# Side-chain swaps in a minibinder against a YpoC-like protein

The starting design was a 71-residue helical minibinder that sat with its second and fourth helices against a YpoC-like domain-containing protein from Bacillaceae.

Target sequence: MNDQSMTASDLLEEWNGMKAQLEDVFRKREQKNAKLLMEKGIALFNQFLNIANDLDVSIGKVISYDELDVKPVNLKERLEFIISRPHLYHSYRQLSELMIELQKLYVKNELIKKSSSRKS

Starting design: SDEELDEALIKAFIKNAKKLSRAELFIYLYMLLKKIKNKKRFVKIAKEVLGPEDRDLVDRALKIVEDEESQ

Binder helix 2 lay across target I42, Y65 and I83 and alongside the target loop around V57 to S64. Helix 4 formed salt bridges with target E39 and K40. All structures and binding effects here, however plausible, were computed rather than measured.

Trial 1. With I27M in place, predicted binding rose. In helix 2, isoleucine had rested against target I42 and N46, whereas methionine touched only N46. The flexible, unbranched chain may have fitted more easily, though the contacts alone did not explain the gain. The swap was carried forward.

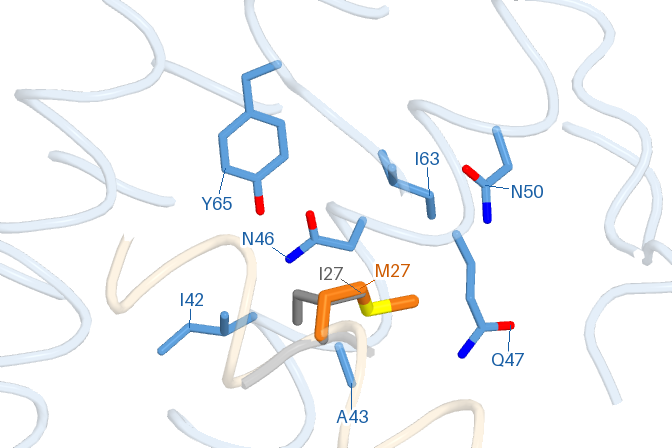
I27M near target I42 and N46, with the old side chain gray, the new one orange and target residues blue. Each close-up shows one of several predicted models, with close polar atoms joined by dashes; a bond that most other predictions lack is treated as absent in the text.

Trial 2. In the I64V variant, the binder's modelled hold on the target was much stronger. Isoleucine in helix 4 had touched target E39, while the smaller valine met both E39 and K40. Binder F26 also reached target E39, although binder D67 lost its packing against K40. Removing a carbon may have let the helices settle closer. The swap was kept.

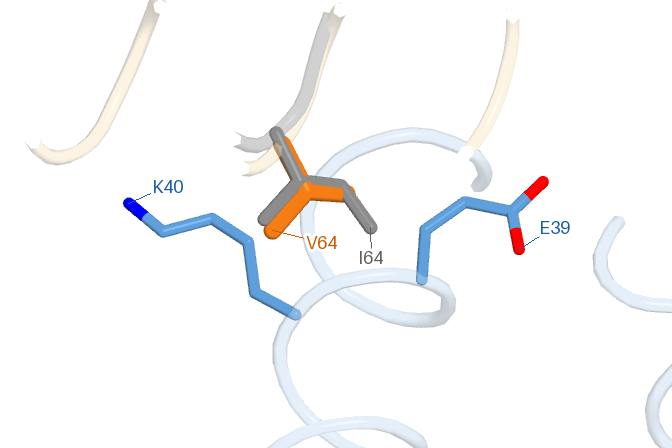
I64V beside target E39 and K40.

Trial 3. Versus the running best, the V64L variant was predicted to be the weaker binder. Leucine still touched target E39 and K40, but binder K63 left target L36, and binder Y28 lost its hydrogen bond to the target G60 backbone. Like isoleucine, leucine was probably too bulky here, and valine stayed.

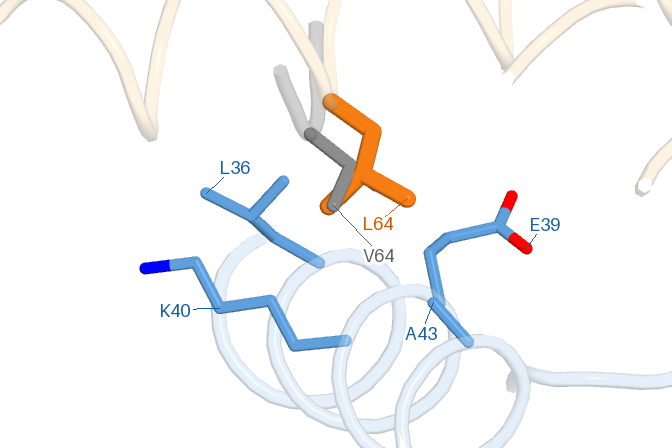
V64L among target L36, E39, K40 and A43.

Trial 4. E24H made the binder bind far worse in the prediction. Glutamate, early in helix 2, had hydrogen-bonded to target S64 and the Y65 backbone. Histidine still leaned on Y65 but traded those bonds for one to the target I63 backbone, and binder Y28 lost its bond to target G60. The ring apparently could not reproduce the carboxylate's bonding geometry, so E24 was retained.

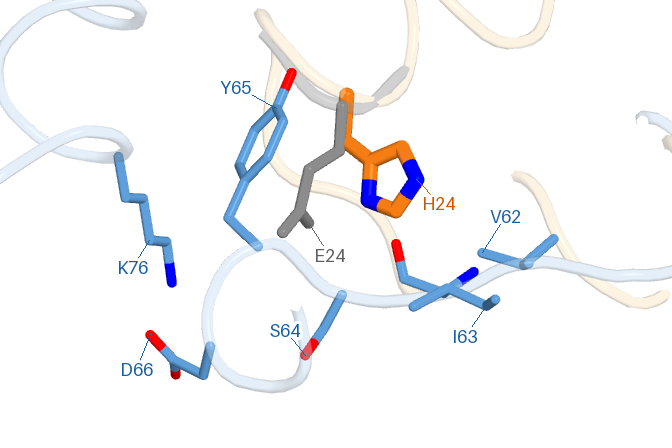
E24H beside target I63, S64 and Y65.

Trial 5. Once F26V was introduced, the binder was expected to bind much more loosely. The helix 2 phenylalanine had spanned target E39, I42 and I83, and the valine variant could not be placed reliably. Valine was probably too short to cover this largely nonpolar patch. The swap was dropped.

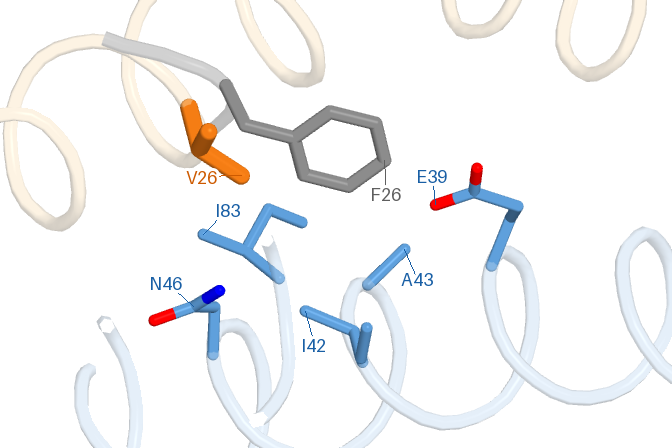
F26V laid onto the earlier design's pose, near target E39, I42 and I83.

Trial 6. For the binder carrying A23L, computed association was strongly disfavored relative to the running best. Alanine, near the start of helix 2, had nestled among target Y65, L79 and E80, with backbone hydrogen bonds to Y65 and E80. Leucine added contact with target I83 but lost those bonds. Binder S21 and R22 also lost theirs to target E80, as did binder E24 to the Y65 backbone. The larger side chain probably wedged the helix end away, and alanine stayed.

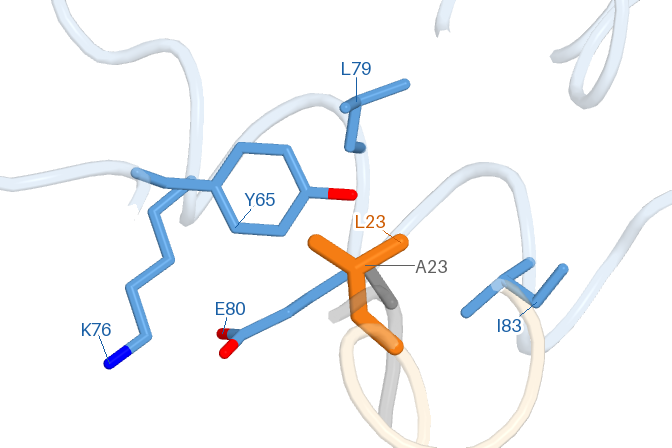
A23L among target Y65, L79, E80 and I83.

Trial 7. With R60Y in place, predicted binding fell sharply. Despite lying near the positive target K35, the helix 4 arginine had made a salt bridge with target E39 and a hydrogen bond to the target I83 backbone. Tyrosine gave no dependable bound arrangement, plausibly because a neutral ring could not supply both links. R60 remained.

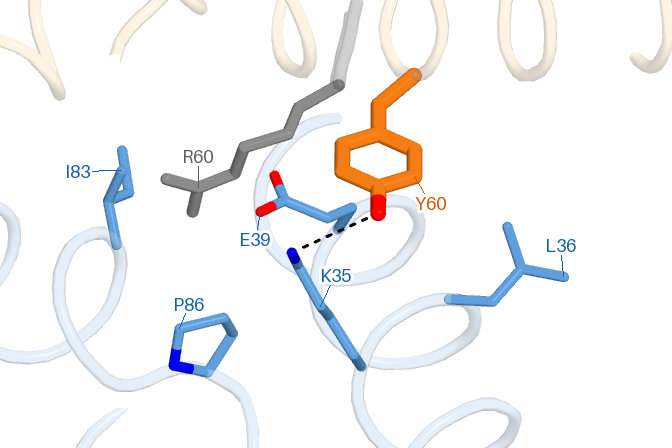
R60Y near target K35, E39 and I83.

Trial 8. In the L9I variant, the modelled hold on the target was stronger. Both side chains touched target I59 from helix 1, but the surrounding contacts shifted. Binder L32 gained contact with I59, binder K35 moved there from target S58, and binder Y28 switched its hydrogen bond from the target G60 backbone to that of I59. A closer fit around this loop residue may have outweighed the lost packing of binder A23 against target E80. The swap joined the running best.

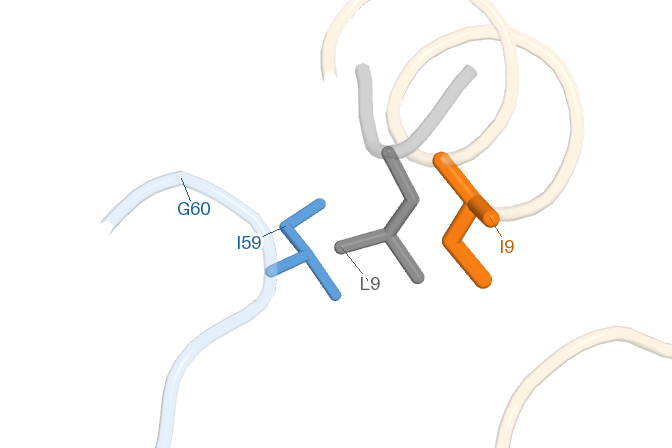
L9I beside target I59 and G60.

Trial 9. Versus the running best, the L32F variant was predicted to be about as good a binder. Leucine in helix 2 had rested on target I59, whereas phenylalanine only grazed target V57 and V62. Binder Y28 shifted its hydrogen bond to the target I63 backbone and binder K35 left I59, while binder L5 and M27 reached target I59 and Y65, respectively. Gains and losses seemingly cancelled, and leucine stayed.

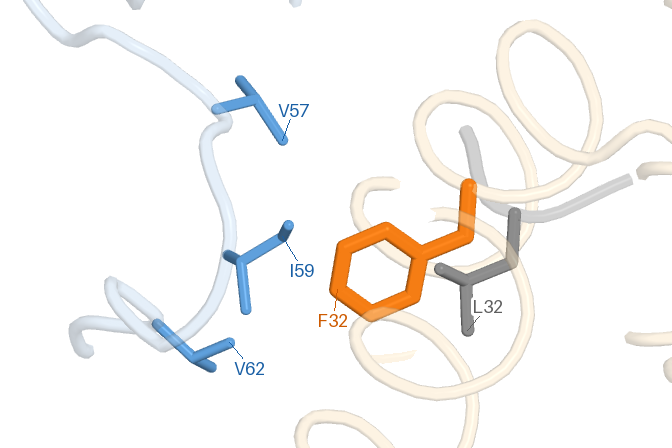
L32F near target V57, I59 and V62.

Trial 10. K63E made little difference to predicted binding. Lysine and glutamate both lay against target L36 from helix 4, suggesting that this contact relied on the side chain's carbon stem more than its charge. The swap was not carried forward.

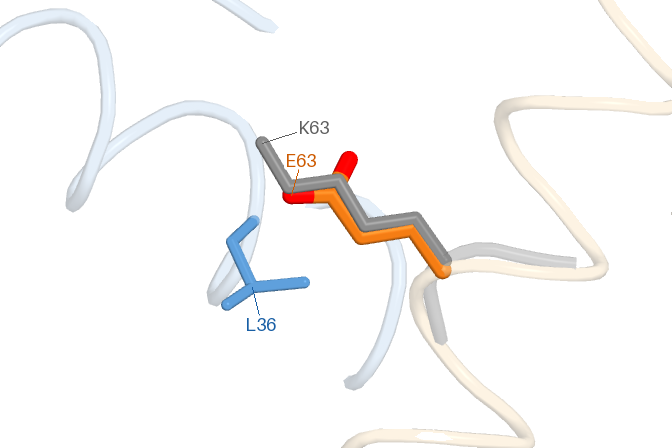
K63E beside target L36.

Trial 11. Once R60W was introduced, the binder was expected to bind far more loosely. No trustworthy placement emerged for the variant. Tryptophan offered bulk and a hydrogen-bond donor, but presumably lacked the charge and flexibility with which arginine had joined target E39 and the I83 backbone. Arginine was retained.

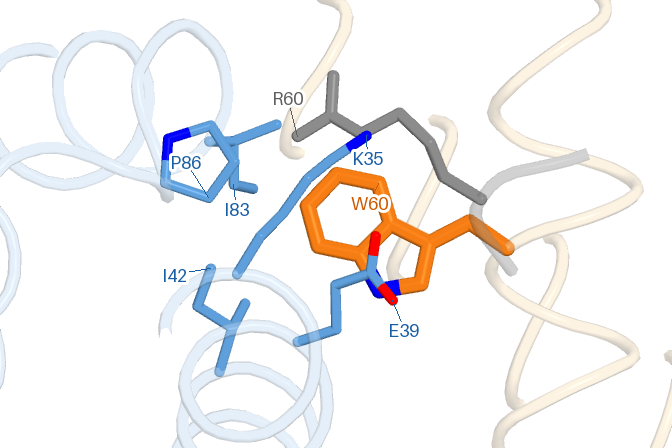
R60W near target K35, E39, I42 and I83.

Trial 12. For the binder carrying E24Y, computed association was heavily disfavored relative to the running best. Tyrosine spread over target V62, I63 and Y65, hydrogen-bonding to the I63 backbone and, through its own backbone, to Y65. Binder A12 also reached target I59. However, glutamate's bond to target S64 disappeared, along with the backbone bond from binder A23 to Y65. Broader packing apparently could not replace the original polar network, and the swap was dropped.

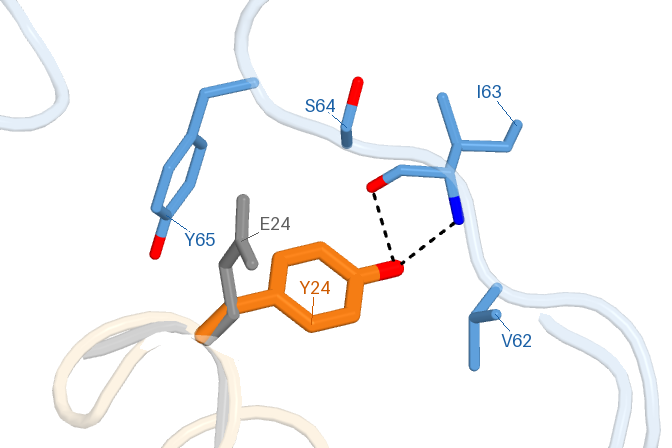
E24Y alongside target V62, I63, S64 and Y65.

Trial 13. With R60V in place, predicted binding dropped steeply. Valine still touched target E39 but made neither the salt bridge nor any contact with target I83, and binder F26 slid from target E39 to A43. Together with the aromatic swaps, this suggested that the site needed arginine's charge and reach. R60 stayed.

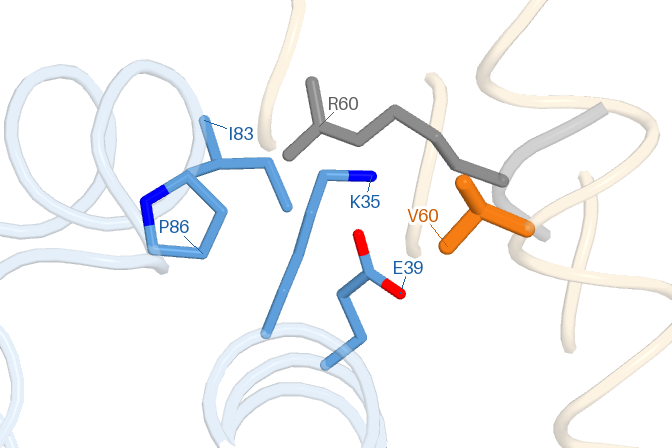
R60V near target K35, E39 and I83.

Trial 14. In the A23D variant, the modelled hold on the target was much weaker. The binder took a different pose, with aspartate hydrogen-bonding to target T7, S9 and the A8 backbone. Alanine's snug site by target Y65 and L79 probably could not accept a larger, negative group, especially next to target E80. Alanine was kept.

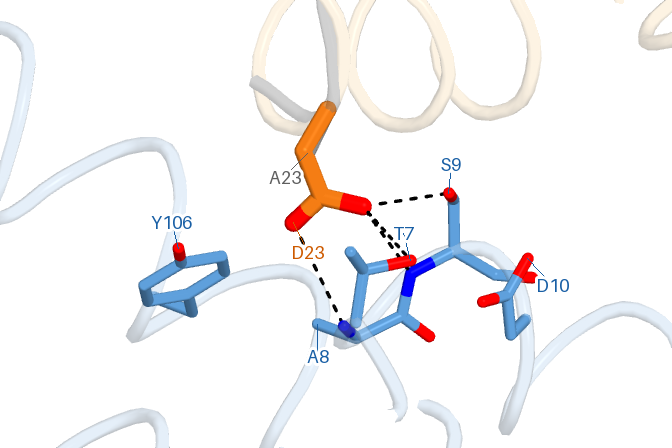
A23D near target T7, A8 and S9, with the earlier binder laid onto the variant's pose.

Trial 15. Versus the running best, the V64R variant was predicted to be by far the weaker binder. Valine had fitted against target E39 and K40, while the arginine variant found no convincing position. Crowding was a likely cause, as with isoleucine and leucine, and repulsion from K40 may have added to it. Valine remained.

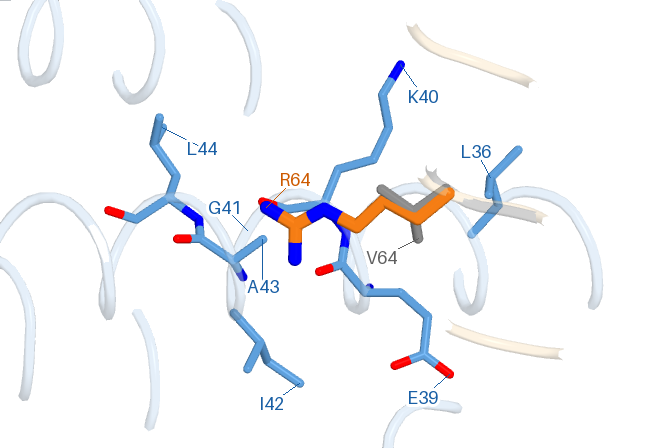
V64R laid onto the earlier design's pose, near target E39, K40 and A43.

Trial 16. E24L made the binder bind far worse in the prediction. Its placement became uncertain, probably because a nonpolar side chain could not make glutamate's hydrogen bonds to target S64 and the Y65 backbone. The swap was set aside.

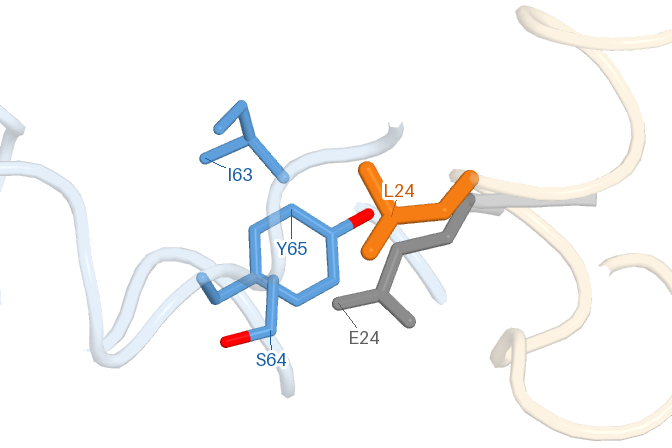
E24L beside target I63, S64 and Y65.

The best design overall carried L9I/I27M/I64V. It was predicted to bind far better than the start, with a confidently modelled interface.

Final design: SDEELDEAIIKAFIKNAKKLSRAELFMYLYMLLKKIKNKKRFVKIAKEVLGPEDRDLVDRALKVVEDEESQ

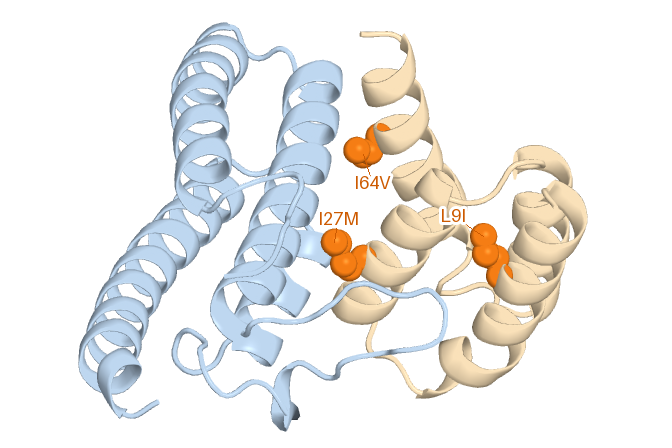
The final complex, with the target pale blue, the binder pale orange and the L9I/I27M/I64V side chains as orange spheres.

The predictions favored a binder with two polar anchors: glutamate at 24 for target S64 and the Y65 backbone, and arginine at 60 for target E39 and the I83 backbone. They also favored phenylalanine at 26 to cover target I42 and I83, methionine at 27 against target N46, and isoleucine at 9 against target I59. Small side chains suited the tight sites, with alanine at 23 by target Y65 and L79 and valine at 64 by target E39 and K40. Binder positions 32 and 63 each tolerated the one alternative tried. The changes to avoid, by these predictions, were added bulk or charge at 23 and 64, a short side chain at 26, and aromatic or aliphatic replacements for either polar anchor.